Designing a nanobody against a Pleurotus ostreatus metalloendopeptidase

The target is the peptidyl-Lys metalloendopeptidase of Pleurotus ostreatus.

Target sequence: ATFVGCSATRQTQLNAAASQAQTYAANALSYLNSHTSSTTRYTTWFGTFVTSRYNTVLSHFSSISSNTFSSYTFDCTCSDSGTYAFVNPSNFGYVTLCGAFWNAPVAGTDSRGGTLIHESSHFTRNGGTDDHVYGQAGAQSLARSNPAQAIDNADSHEYFAENNPALA

Starting nanobody, numbered sequentially rather than by an antibody scheme: EVQLVESGGGLVQPGGSLRLSCAASGFDFEFFSMSWVRQAPGKGLEWVATIGGYHGSTDYVDSVKGRFTISRDNAKKSLYLQMNSLRAEDTAVYYCARRINKQDGSFYRGQGTLVTVSS

Predicted structure:
């Protein structure tokens, strides 16, 4: 990875996060390829299973899993304590980490690895998602009320990948 | 240092229109989703609408769909809510909000702007 303004400790944390994100992406794609009908895991985060929407989510994770997260550029110069990260969707592979990121676990819920899945989904080549809602409760509500928007929601992709607590 | 300042509220008759504005500063506005939330007298906060930063996707609570339009101007760092066909039940203090803390659900918000819909 390339680092901009990152301490040695943060470089270590980001290398671990990138490895976790690679695992999350691969496992999410594997899950989608092996579950081509409605499941609780899918519907919890993306809503009613419809083939066209499933294919969209599949294409997002196919693209994301093709990323090499260890080749990203990580910028540590943001200190906003209420923010995890952000990207410019047209500047592929460049992620700016902010204050909240460093307090997150490497895996689990709202994790460092999960944040990288979230941010990677914003890149135009990976699906170009937006932020309709944040948080597990909001993402689940969006999935119930508007599946078309849930498949465009970055946090929905993060929570599907983190799968915590695990769903079948 | 995040600041959100709402304006444009007032007294309006049922069926009328108002346009609310919110000036934002202290963060990279263009990369954050922004929301309007409201609080009717004696009630809790109700989410009204959200607009995404990345490609401007909009979402609305059912009770305002077709009547309210959320928009943003990233160059001016401003958020707007056009409210048409106002009803008495739209009476509330309206807040411009940036929800960013997933873990405790907290918002940055301003002091709000009062909308009163009364005949």
């Amino acid at each position: 990875a390339t680092f901009v303004g990152c301490s040695a400790t943060r470089q270590t944390q980001l290398n671990a996060a990138a490895s976790q994100a690679q695992t999350y992406a691969a496992n999410a794609l594997s899950y989608l390829n092996s579950h081509t009908s409605s499941t609780t895991r899918y519907t919890t985060w993306f809503g009613t299973f419809v083939t066209s929407r499933y294919n969209t989510v599949l294409s997002h994770f196919s693209s994301i899993s093709s990323n090499t997260f260890s080749s990203y550029t990580f910028d540590c110069t943001c200190s906003d304590s209420g923010t995890y990260a952000f990207v410019n969707p047209s500047n592929f592979g460049y992620v700016t980490l902010c204050g909240a990121f460093w307090n997150a676990p490497v895996a689990g819920t709202d994790s460092r690895g999960g944040t990288l899945i979230h941010e990677s989904s914003h890149f135009t080549r990976n699906g170009g998602t937006d932020d309709h809602v944040y948080g597990q409760a909001g993402a689940q509500s969006l999935a119930r009320s508007n599946p078309a928007q849930a498949i465009d929601n970055a946090d929905s992709h993060e929570y599907f990948a983190e799968n915590n607590p695990a769903l079948a | 240092e995040v600041q959100l300042v709402e304006s444009g509220g007032g007294l309006v008759q049922p069926g009328g229109s108002l346009r609310l504005s919110c000036a934002a500063s202290g963060f990279d506005f263009e990369f954050f989703s922004m929301s309007w939330v409201r609080q009717a007298p004696g009630k809790g906060l109700e989410w009204v609408a959200t607009i995404g930063g990345y490609h401007g996707s909009t979402d609305y609570v059912d009770s305002v769909k077709g009547r309210f339009t959320i928009s943003r101007d990233n160059a001016k760092k401003s958020l707007y809510l056009q409210m048409n066909s106002l009803r008495a039940e739209d009476t509330a203090v309206y807040y411009c909000a940036r929800r960013i803390n997933k873990q405790d659900g907290s918002f940055y918000r301003g002091q709000g702007t009062l909308v009163t819909v009364s005949s």

Every structure and binding change here is a computer prediction, not a measurement.

Round 1. The binder receives S33V in CDR1, with R98T and K102L in CDR3. S33 grazes the target, R98 forms a salt bridge with target D80, and K102 pairs with target D110, D155 and E158. Computed against the starting design, the set is strongly negative for binding, so the start remains the baseline. The model cannot place this variant reliably. Losing positive charges that face acidic residues is a plausible cause, though no single substitution can be blamed.

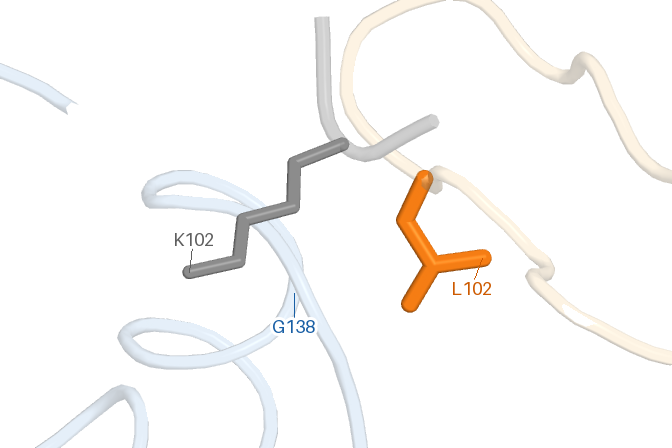
K102L near target G138, with the old binder overlaid on the new pose, the old side chain gray, the new one orange and the target blue. Here and below, any dashes link polar atoms that lie close in one sampled model; the discussion ignores those that don't recur across predictions.

Round 2. G56H in CDR2 joins R99W and K102T in CDR3. The G56 backbone hydrogen-bonds to target D130, R99 brushes target Y134, and K102 holds its salt bridges. The substitutions compromise predicted affinity and are dropped. H56 keeps the backbone bond, W99 finds no stable partner, and T102 bonds to the backbone of target Y134 and G135. These neutral bonds may not repay the lost charge pairing, and binder S57 also loosens its hold on target D130.

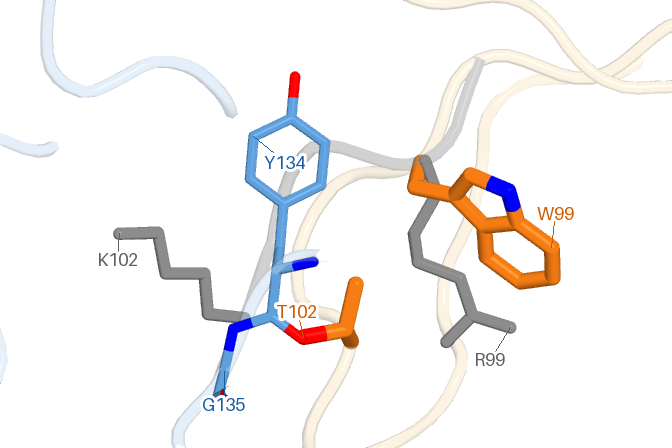
K102T and R99W beside target Y134 and G135, with the old binder overlaid on the new pose.

Round 3. Next come H55K and S57T in CDR2 and Q103G in CDR3. H55 and S57 both hydrogen-bond to target D130 and D152, while Q103 skims target Y84 and D110. The prediction is a probable wash, and the baseline stands. K55 gains a salt bridge to target D152, whereas T57 gives up the serine's side-chain bonds and rests against target H132. Gains and losses may cancel.

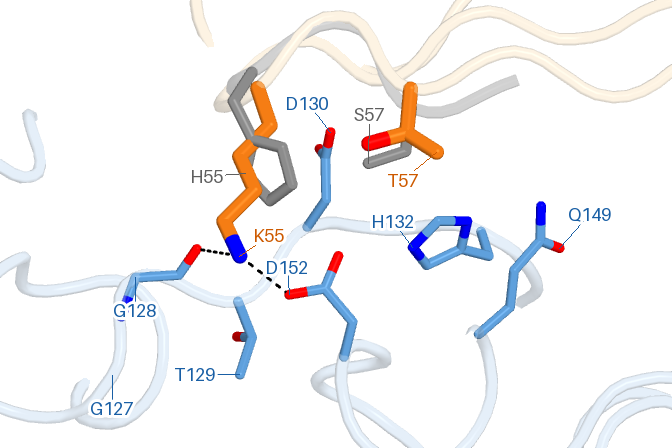
H55K and S57T with target G128, D130, H132 and D152.

Round 4. D28A in CDR1 accompanies G52T and G53A in CDR2. D28 lightly touches target F86, G52 hardly reaches target D130 and D131, and the G53 backbone bonds to D130. With these introduced, predicted affinity rises sharply, and all three enter the baseline. A28 packs against target F86, T52 hydrogen-bonds to target D130 and leans on H132, and A53 keeps the backbone bond. Threonine may fill space that glycine leaves empty, and alanine probably suits an aromatic neighbor better than aspartate does, but their contributions cannot be separated.

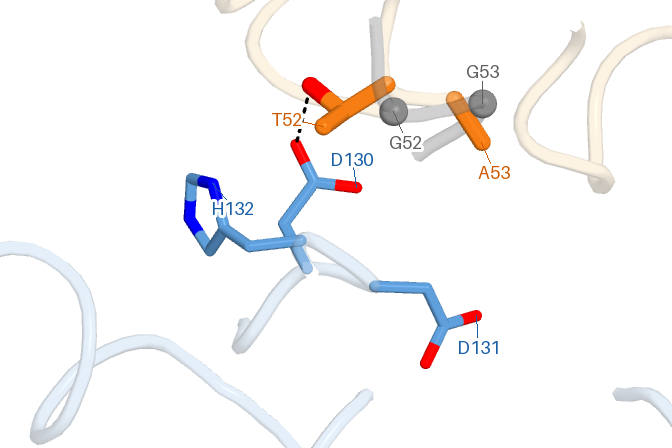
G52T and G53A with target D130, D131 and H132.

Round 5. S33P is tried alone, replacing a CDR1 serine that now hydrogen-bonds to the backbone of target D131. The takeaway is that modelled binding improves, and proline is carried forward. Its ring nestles against target D131 and Y134. That packing apparently outweighs the lost bond, and proline may also stiffen the loop.

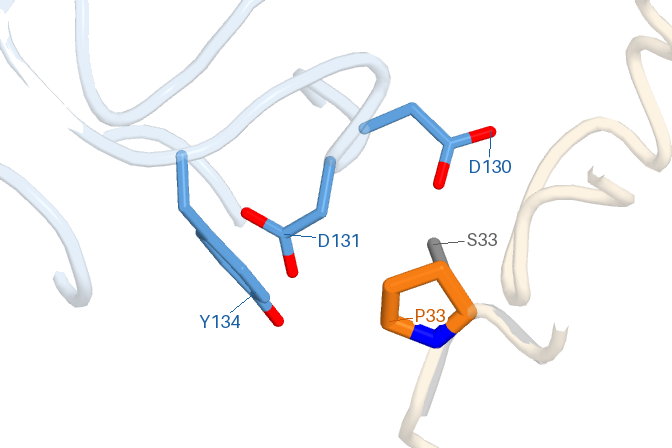
S33P with target D130, D131 and Y134.

Round 6. This round combines P33Y, R98K and K102Y. P33 sits against target D131 and Y134, R98 engages target D80, G82 and T83, and K102 pairs with target D110, D155 and E158. The computed result is strongly negative for binding, leaving the baseline unchanged. Y33 contacts target H132 and Y134, K98 retains only the bond to target T83, and Y102 shifts toward target Y134 and G135. Lost salt bridges are a likely cost: even lysine, with the same charge, does not reproduce arginine's contacts here.

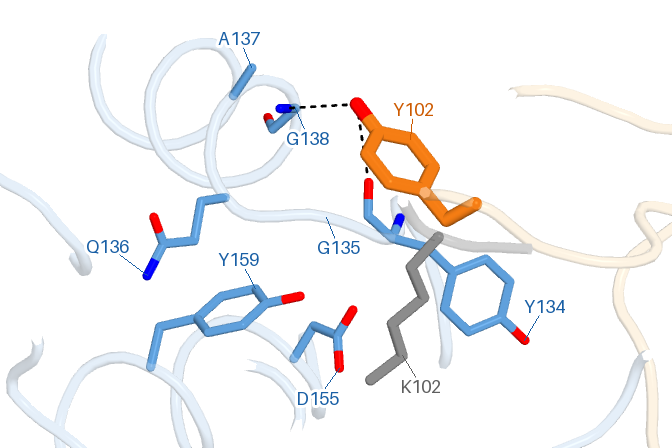
K102Y with target Y134, G135, G138 and D155.

Round 7. Y54R in CDR2 comes with R99E and I100T in CDR3. Y54 contacts target V87, P89, H122 and D130, while R99 lies on target Y134 and I100 on target G82. The trio slightly boosts predicted affinity and joins the baseline. R54 keeps only target D130, and E99 and T100 retain their predecessors' partners. Binder N101 gains a backbone-to-backbone bond with target G82, although binder K102 loses its bridges to target D110 and D155. A small resettling of CDR3 may explain the gain.

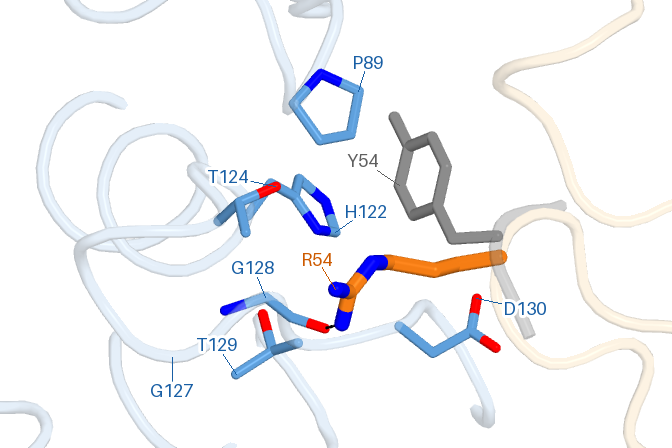
Y54R with target P89, H122 and D130.

Round 8. H55K returns alongside CDR3 substitutions T100L and D104L. H55 bonds to target D130 and D152, T100 rests on target G82, and D104 has no lasting contact. The model calls this a probable wash, so none is kept. K55 forms a salt bridge with target D152, L100 still meets target G82, and L104 stays free. Binder R54 gains a bridge to target D131, but binder A53 loses its bond to target D130, perhaps offsetting the new pairings.

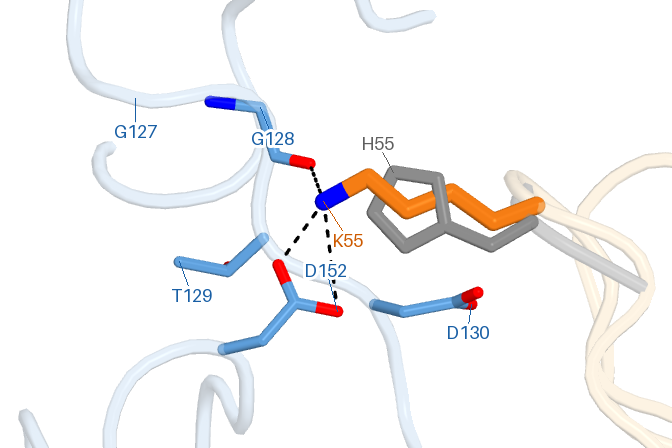
H55K with target G128, D130 and D152.

Round 9. H55K and D104L are now combined with N101S. Besides its backbone bond to target G82, N101 in CDR3 packs against target T83, Y84 and Y134. With these substitutions, expected affinity holds steady, and the baseline stays. K55 again pairs with target D152, while S101 preserves the backbone bond and the contact with target Y84. The backbone may matter more than the side chain at this position.

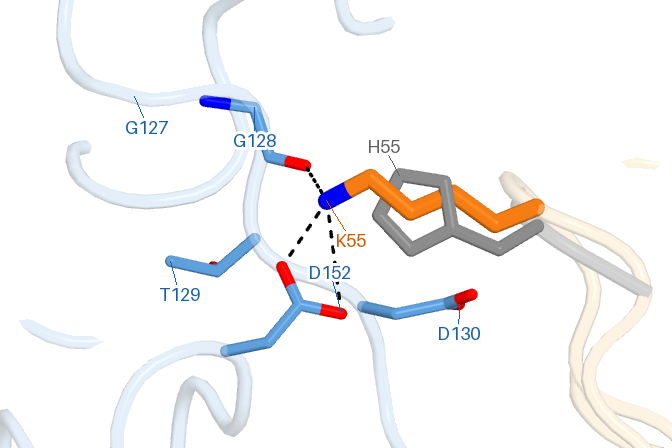
H55K beside target G127 through D130 and D152.

Round 10. H55K is tested with E99R and N101D. E99 lies against target Y134, while H55 and N101 start from the contacts just described. The upshot is that predicted binding barely moves, and nothing is adopted. K55 repeats its salt bridge, R99 only brushes target Y134, and D101 keeps the bond to target G82 while adding one to the Y84 backbone. Binder A53 again lets go of target D130, suggesting another even trade.

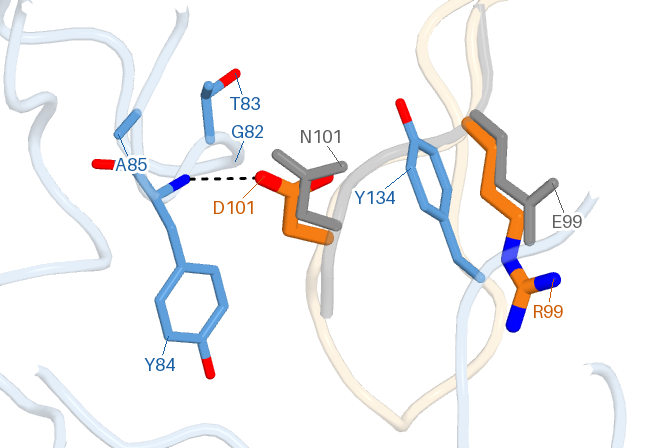
N101D and E99R with target G82, T83, Y84 and Y134.

Round 11. D104L is made alone, at a CDR3 position with no stable target partner. Computed against the baseline, it is flat for binding and is not retained. Leucine finds no partner either, which probably explains why exchanging a charge for a hydrophobic group matters so little.

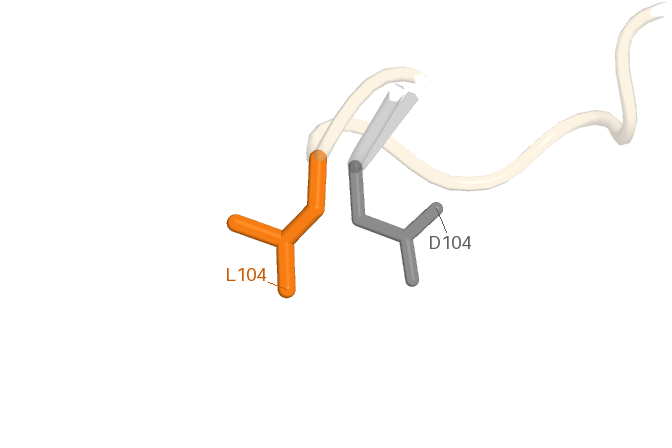
D104L, with no target residue near enough to draw.

Round 12. The substitutions are A28Y, R98H and N101Y. A28 touches target F86, R98 holds target D80 and T83, and N101 lies along target G82 to Y84. Together they compromise predicted affinity and are set aside. Y28 still meets target F86, and Y101 adds hydrogen bonds to target D110, D155 and E158, but H98 scarcely reaches the arginine's partners. Histidine is shorter and mostly neutral, so the missing salt bridge may outweigh the new bonds.

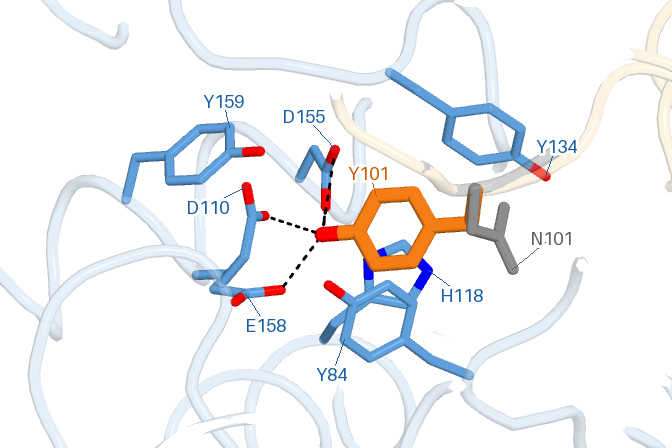
N101Y with target Y84, D110, Y134, D155 and E158.

Round 13. F31V changes a CDR1 ring that spans target F86, V87, N88 and P89. The prediction is a probable wash, and F31 stays. V31 reaches only target F86, while binder K102 regains its bridge to target D155. Either the wider packing contributes little or shifts elsewhere compensate.

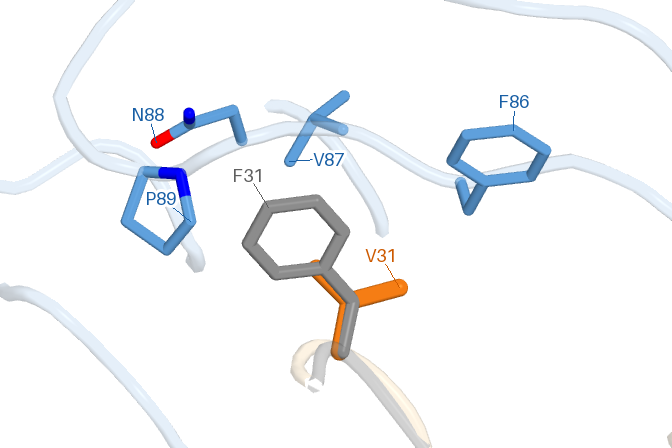
F31V with target F86, V87, N88 and P89.

Round 14. A53N in CDR2 joins K102N and Y108G in CDR3. The A53 backbone bonds to target D130, K102 now only skims target S81 and G82, and Y108 both packs against and hydrogen-bonds to target D80 and G82. With these introduced, predicted affinity falls, and the baseline is retained. N53 adds a bond to target D131, N102 grazes target Y84, and G108 loses contact. Binder R98 and N101 also lose their bonds to target T83 and G82, respectively, so the tyrosine may brace this edge of the interface, though it is not tested alone.

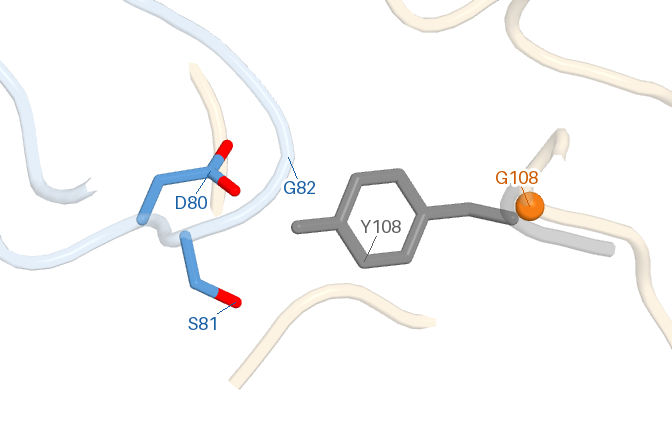
Y108G with target D80, S81 and G82.

The best design overall is the baseline from round 7. It carries D28A, S33P, G52T, G53A, Y54R, R99E and I100T, and is predicted to bind far better than the start, with a confidently modelled interface.

Final sequence: EVQLVESGGGLVQPGGSLRLSCAASGFAFEFFPMSWVRQAPGKGLEWVATITARHGSTDYVDSVKGRFTISRDNAKKSLYLQMNSLRAEDTAVYYCARETNKQDGSFYRGQGTLVTVSS

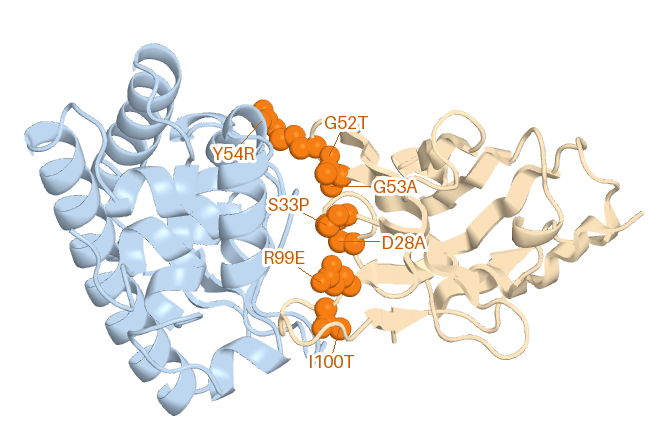
The final complex, with the target pale blue, the binder pale orange and side chains that differ from the start as orange spheres.

The predictions favor a binder that grips the target's loops at D80 to P89 and D130 to Y134. On the first, they favor binder R98 and Y108 facing target D80, a backbone bond from position 101 to target G82, and nonpolar side chains at 28, 31 and 32 around target F86. On the second, they favor proline at binder position 33, the only gain traced to a single substitution, and compact T52 and A53 within a CDR2 that hydrogen-bonds to target D130.

Replacing binder R98, K102 or Y108 looks risky: every such variant has weaker predicted binding, although each carries other substitutions and K102 makes little contact in the final model. Lysine at 55 and leucine at 104 bring no predicted benefit in the variants tried, and new polar contacts appear not to be worth loosening the hold on target D80 to T83.